# Designing a minibinder against a bacterial RidA family protein

The target is a bacterial RidA family protein, with this sequence: MSDIKRWQGQAKGRNRAVEHEGIVYTVATAGAPDRAIQEQTRLALQAIDDNLADAGSDKTRLLSVQIFLEDMDQKSAMDEVWCDWVGEDWQGWPQRACVGAKLAPNTLVEIVVTAAKN

The 92-residue minibinder starts as: DNSGLTPAELLAKAIDNYEFWQEILLPHIPDLRAEIKAKKAALKDPGLSPEARAETKEEIAGAKKKIIISKRKLKEAKKKFIRKATKYLALL

Predicted complex (target, then binder):
Amino acid sequence: MSDIKRWQGQAKGRNRAVEHEGIVYTVATAGAPDRAIQEQTRLALQAIDDNLADAGSDKTRLLSVQIFLEDMDQKSAMDEVWCDWVGEDWQGWPQRACVGAKLAPNTLVEIVVTAAKN
Amino acid sequence: DNSGLTPAELLAKAIDNYEFWQEILLPHIPDLRAEIKAKKAALKDPGLSPEARAETKEEIAGAKKKIIISKRKLKEAKKKFIRKATKYLALL
Repeated sequence: MSDIKRWQGQAKGRNRAVEHEGIVYTVATAGAPDRAIQEQTRLALQAIDDNLADAGSDKTRLLSVQIFLEDMDQKSAMDEVWCDWVGEDWQGWPQRACVGAKLAPNTLVEIVVTAAKN
Repeated sequence: DNSGLTPAELLAKAIDNYEFWQEILLPHIPDLRAEIKAKKAALKDPGLSPEARAETKEEIAGAKKKIIISKRKLKEAKKKFIRKATKYLALL
């Protein structure tokens, strides 16, 4: 218990980030019902950036990523934003899965991240 | 470019991307500065537990890091916009 760090978010029943033994766990959606897939992806990644920073990490420390898409036909549009965000240095890329899933109403993308602490 | 978009459409997309980052990050920085100020004031409370004091200091450090990251993202977004705008304007 004392060796698990938690960062409370707005949602009841879950934290926006958790850290244990040097591994940070976080997840985000955009929460933006009127935005298209590229903007929702940017907002989700912005929240990931902030959660990682609060937990003493950053996007150069990614380990594993799962991306859930409401509509897999939108994968290439999401990937344009993802590839721009993660950068061109392959040594900083996480392993990643991207799969289709029914998400909450108006949520087009959900991004689950683990990262190493700095 | 294999997108099928015209140079005019690619320019519009580059403008939209830069405007998006400005919309999100320009207000984010002063909000983070206000957060830091409020939390520094909270550290003056002599009744703050050692655990709450440590947590507040950690939150300040995180907010400072987020300001640095936000400024870097705006600089990178501007560089990318200038590069793309120069490229696509030359093709009109």

Every structure and binding outcome described here is a computational prediction, not a measurement.

## The inner faces of the binder's helices

What happens when Trp21Leu, Leu25His and Lys66His arrive together? On the binder's first helix, Trp21 rests against the target's Arg42 and Leu25 grazes Gln46; on its second, Lys66 lies against Asp50 and forms a salt bridge with Asp54. The predicted effect is strongly negative. No reliable bound arrangement emerges, and the blame cannot be divided among the substitutions.

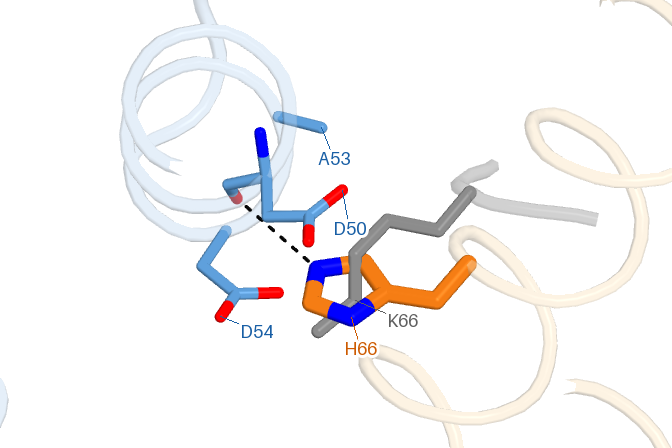
Lys66His near the target's Asp50, Ala53 and Asp54, with the old side chain gray, the new one orange and target residues blue. In every panel, a dashed line is a polar contact in that particular model; the text follows the consensus of the predictions, so the two can differ.

How does the starting design respond to Ile24Ala, Gly62Arg and Lys66Arg? Ile24 touches the target's Leu43, while Gly62 skims Asp54, the salt-bridge partner of Lys66. This candidate is expected to hurt binding. Its placement is uncertain, so lost hydrophobic packing and crowding by the arginines are only possibilities.

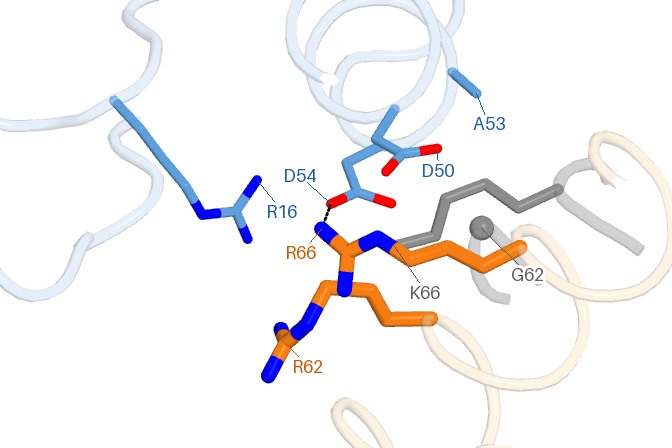
Lys66Arg and Gly62Arg with the target's Arg16, Asp50, Ala53 and Asp54.

What about Lys13Tyr, at a first-helix lysine that pairs with the target's Glu80? It is predicted to weaken binding. The model cannot settle on a complex, perhaps because tyrosine lacks the charge that pairing needs.

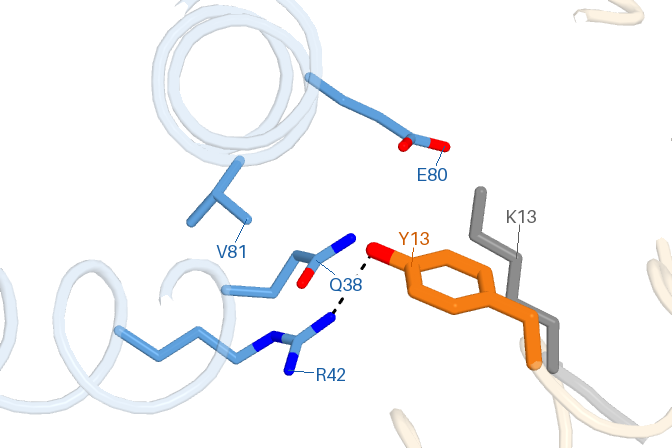
Lys13Tyr with the target's Gln38, Arg42, Glu80 and Val81.

Does Leu25Met matter, when Leu25 only brushes the target's Gln46? The substitution is predicted to be deleterious. There is no dependable complex to inspect, and such a faint original contact explains little.

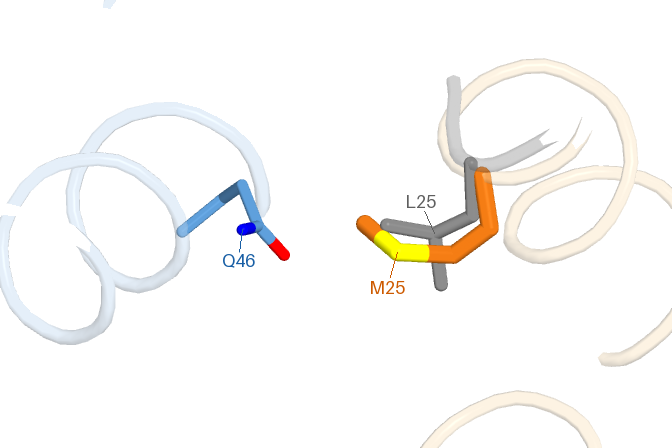
Leu25Met beside the target's Gln46.

What does Gly62Ala do, where the second helix just reaches the target's Asp54? It is predicted to boost binding greatly, and this candidate becomes the current lead. Ala62 lightly touches Ala53 and Asp54, and the binder's Phe20 gains packing against Arg35. Alanine favors a helix far more than glycine does, so it probably steadies this segment while taking up little room.

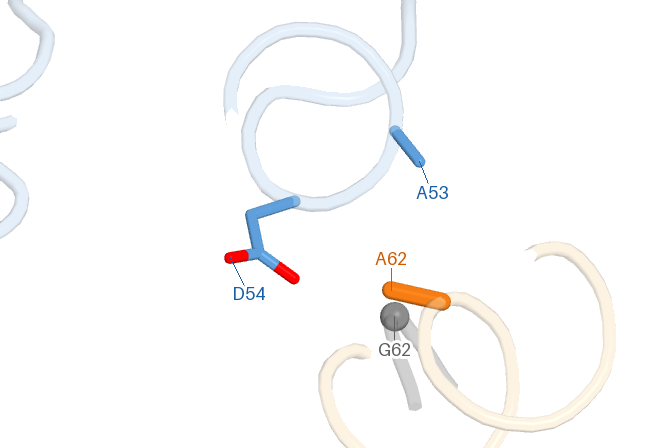
Gly62Ala beside the target's Ala53 and Asp54.

## The first helix and its neighbors

How does Lys13Leu fare, given that Lys13 has no persistent target contact in the current lead? The predicted effect is negative. Leucine makes no lasting contact either, so contacts do not account for the result. As with tyrosine, losing a positive charge near an acidic surface may matter.

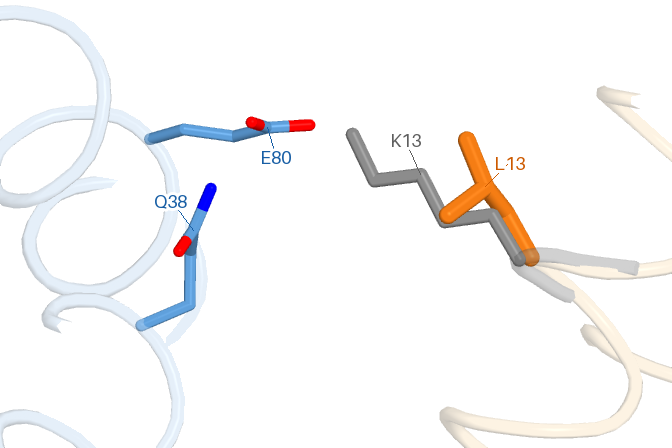
Lys13Leu with the target's Gln38 and Glu80.

What comes of combining Asn17Tyr, Phe20Asn and Lys65Asn? Asn17 hydrogen-bonds to the target's Arg42, and Phe20 nestles among Arg35, Glu39, Arg42 and Leu43. Lys65, on the second helix, engages Asp58 and the backbone of Ser57. The combination is predicted to be neutral and is not kept.

Tyr17 now packs against and hydrogen-bonds to Asp84, Asn20 retains only Arg42, and Asn65 grazes Ala53. The binder's Ile24 picks up Arg42 and Gln46, while its Glu23 loses a salt bridge to Arg35. Gains and losses plausibly cancel.

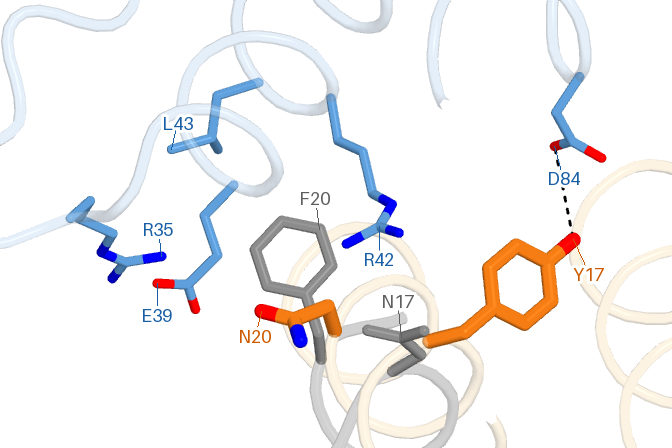
Phe20Asn and Asn17Tyr with the target's Arg35, Glu39, Arg42, Leu43 and Asp84.

What follows from Ile24Trp, at the residue resting on the target's Leu43? Binding is predicted to diminish sharply. No convincing complex forms in the model, which suggests that the large indole ring does not fit where isoleucine does.

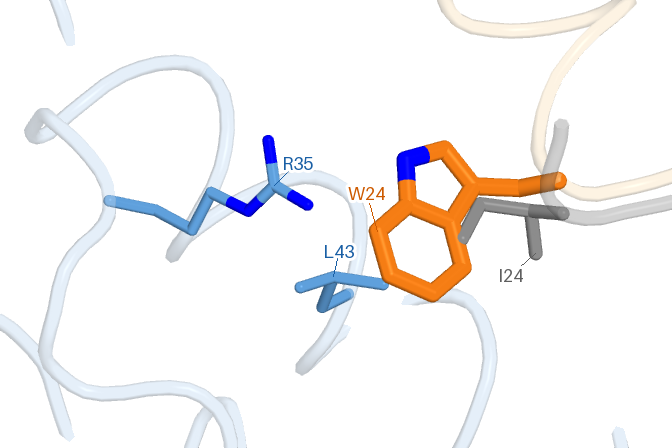
Ile24Trp with the target's Arg35 and Leu43.

## Around the target's acidic helix

What is the effect of His28Lys, at a first-helix histidine that hydrogen-bonds to the target's Asp50? It is expected to help, and it joins Ala62 in the current lead. Lys28 forms a salt bridge with the same aspartate. Histidine is mostly uncharged at neutral pH, so lysine's full positive charge is the likely advantage.

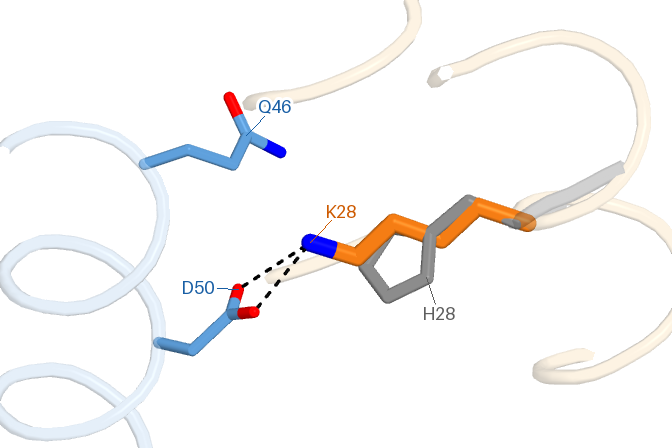
His28Lys with the target's Gln46 and Asp50.

How about Lys65Leu? Lys65 lies on the target's Ala53, hydrogen-bonds to the Ser57 backbone and pairs with Asp58. Predicted binding hardly moves, and lysine stays. Leu65 keeps only the Ala53 packing, while the binder's Trp21 gains contact with Gln46. The polar links seem dispensable, possibly because they are exposed to water.

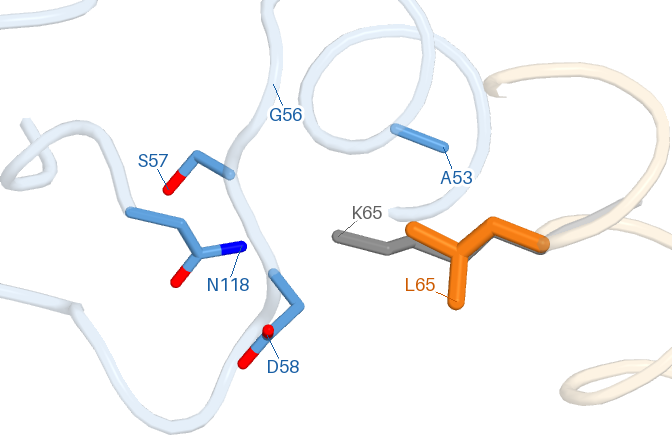
Lys65Leu with the target's Ala53, Gly56, Ser57, Asp58 and Asn118.

What does Asn17Gly change, now that Asn17 only skims the target's Arg42? It is predicted to be highly deleterious. Gly17 has no stable target contact, but so small a loss seems an insufficient explanation. Glycine may loosen the first helix, which the tyrosine tolerated in the earlier combination would be less likely to do.

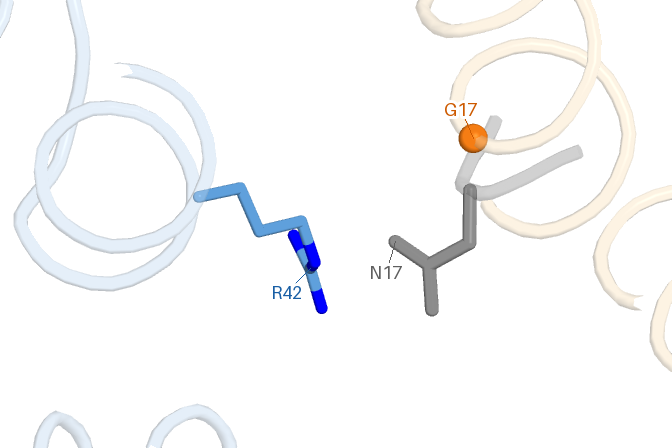
Asn17Gly beside the target's Arg42.

## The second helix and the binder's tail

Do Arg72Glu, Glu76Asp and Leu92Ile make a difference? Arg72 and Glu76 sit on the second helix and Leu92 ends the chain, all without sustained target contact. Together the substitutions are predicted to be beneficial, and all pass into the current lead. Glu72 and Ile92 remain out of contact, and Asp76 comes close to the target's Asp84, where like charges should repel. The contacts offer no explanation, and no single substitution can take the credit.

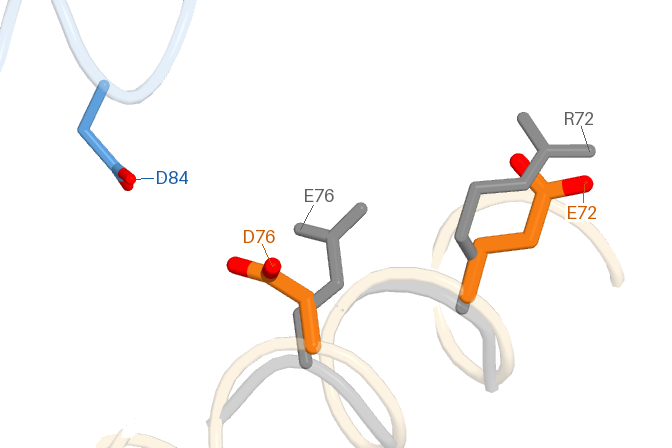
Glu76Asp and Arg72Glu with the target's Asp84.

What does Lys66Arg do by itself? Here Lys66 lies across the target's Asp50 and Ala53 and pairs with Asp54. The swap is predicted to weaken binding substantially. Arg66 keeps the Asp54 bridge but approaches the target's positively charged Arg16. The binder's Lys13 regains Glu80, while its Glu58 and Lys65 lose their bridges to the target's Lys5 and Asp58. Repulsion and extra bulk may shift the binder, so charge alone seems insufficient here.

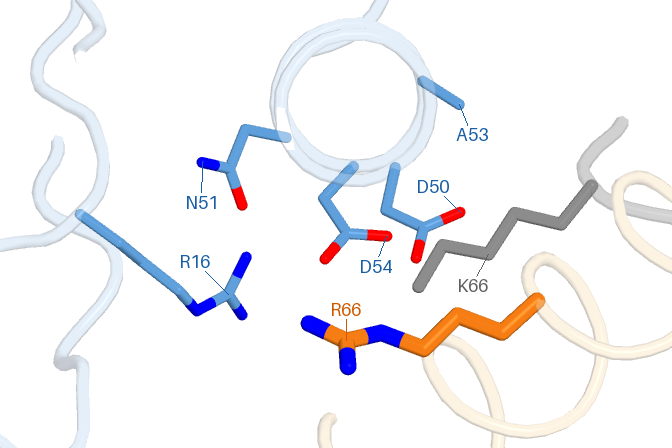
Lys66Arg with the target's Arg16, Asp50, Asn51, Ala53 and Asp54.

## The first helix and the binder's outer surface

Does Asp31Asn register, at a first-helix position with no regular target contact? It is predicted to be neutral and is left behind. Asn31 also stays clear of the target, which probably makes the lost charge unimportant.

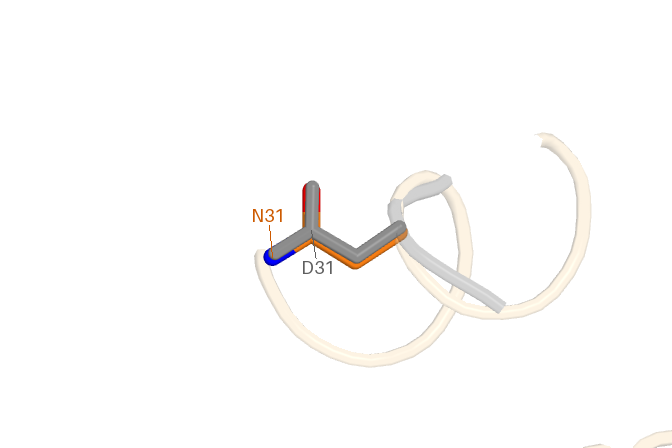
Asp31Asn, with no target residue close enough to draw.

What happens with Trp21Thr, where the tryptophan leans on the target's Arg42? This is expected to hurt binding badly. Thr21 holds no contact. The binder's Lys73 moves from Asp84 to Gln46 and Asp49, its Ile24 reaches Gln46, and its Asp76 leaves the vicinity of Asp84. These shifts apparently cannot replace a broad aromatic surface against arginine, a reading consistent with the earlier candidate containing Leu21.

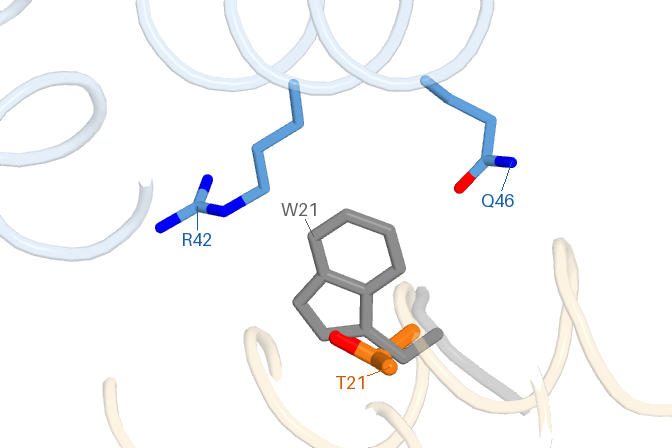
Trp21Thr with the target's Arg42 and Gln46.

And what of Asn2Asp, Ile15Thr and Leu91Gln? These positions lie in the binder's opening loop, first helix and second helix, and none keeps in touch with the target. The predicted effect is negligible, so the current lead stands. The new residues make no lasting contacts either, which fits the unchanged outcome.

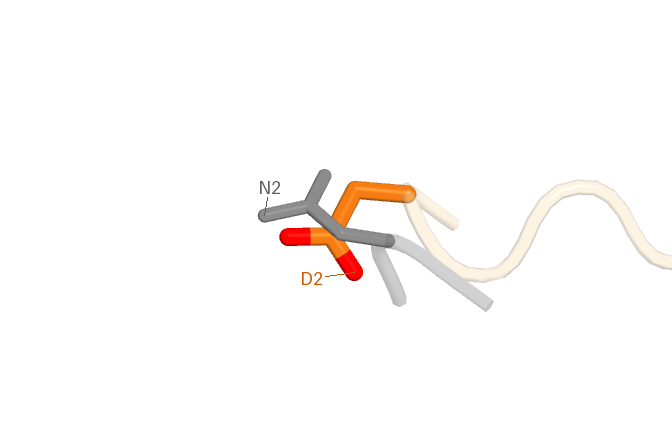
Asn2Asp, with no target residue near enough to show.

## The complete interface

The best design carries His28Lys, Gly62Ala, Arg72Glu, Glu76Asp and Leu92Ile. It is predicted to bind far better than the starting design, with a confidently modelled interface.

Its sequence is: DNSGLTPAELLAKAIDNYEFWQEILLPKIPDLRAEIKAKKAALKDPGLSPEARAETKEEIAAAKKKIIISKEKLKDAKKKFIRKATKYLALI

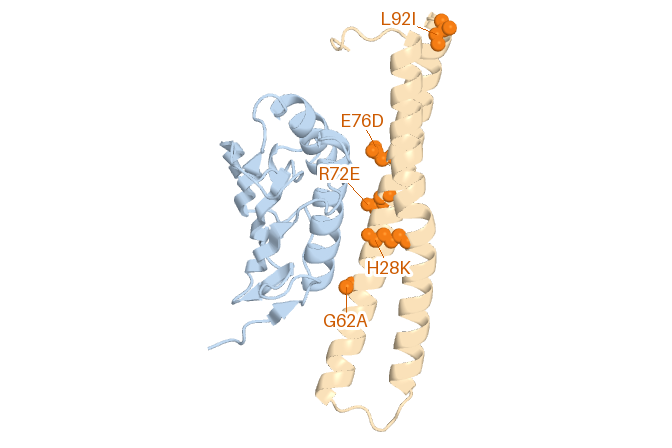
The final complex, with the target pale blue, the binder pale orange and side chains that differ from the start as orange spheres.

The predictions favor a first helix that covers the target's Arg42 and Leu43, with a large aromatic at binder position 21 and a medium hydrophobic side chain at 24. Phe20 adds packing, Asn17 hydrogen-bonds to Arg42 and Glu23 pairs with Arg35, although a combined change that reshuffles these contacts is tolerated.

Around this patch, the models favor complementary charges: binder Lys28 at the target's Asp50, Lys66 at Asp54, Lys73 and Lys80 at Asp84, and Glu58 at Lys5. Position 62 does best with a small, helix-forming alanine, while position 65 accepts lysine or leucine.

The predictions argue against glycine at binder positions 17 and 62, threonine at 21, tryptophan at 24 and arginine at 66. They also favor keeping Lys13 and Leu25, even though neither has a firm target contact in the final model.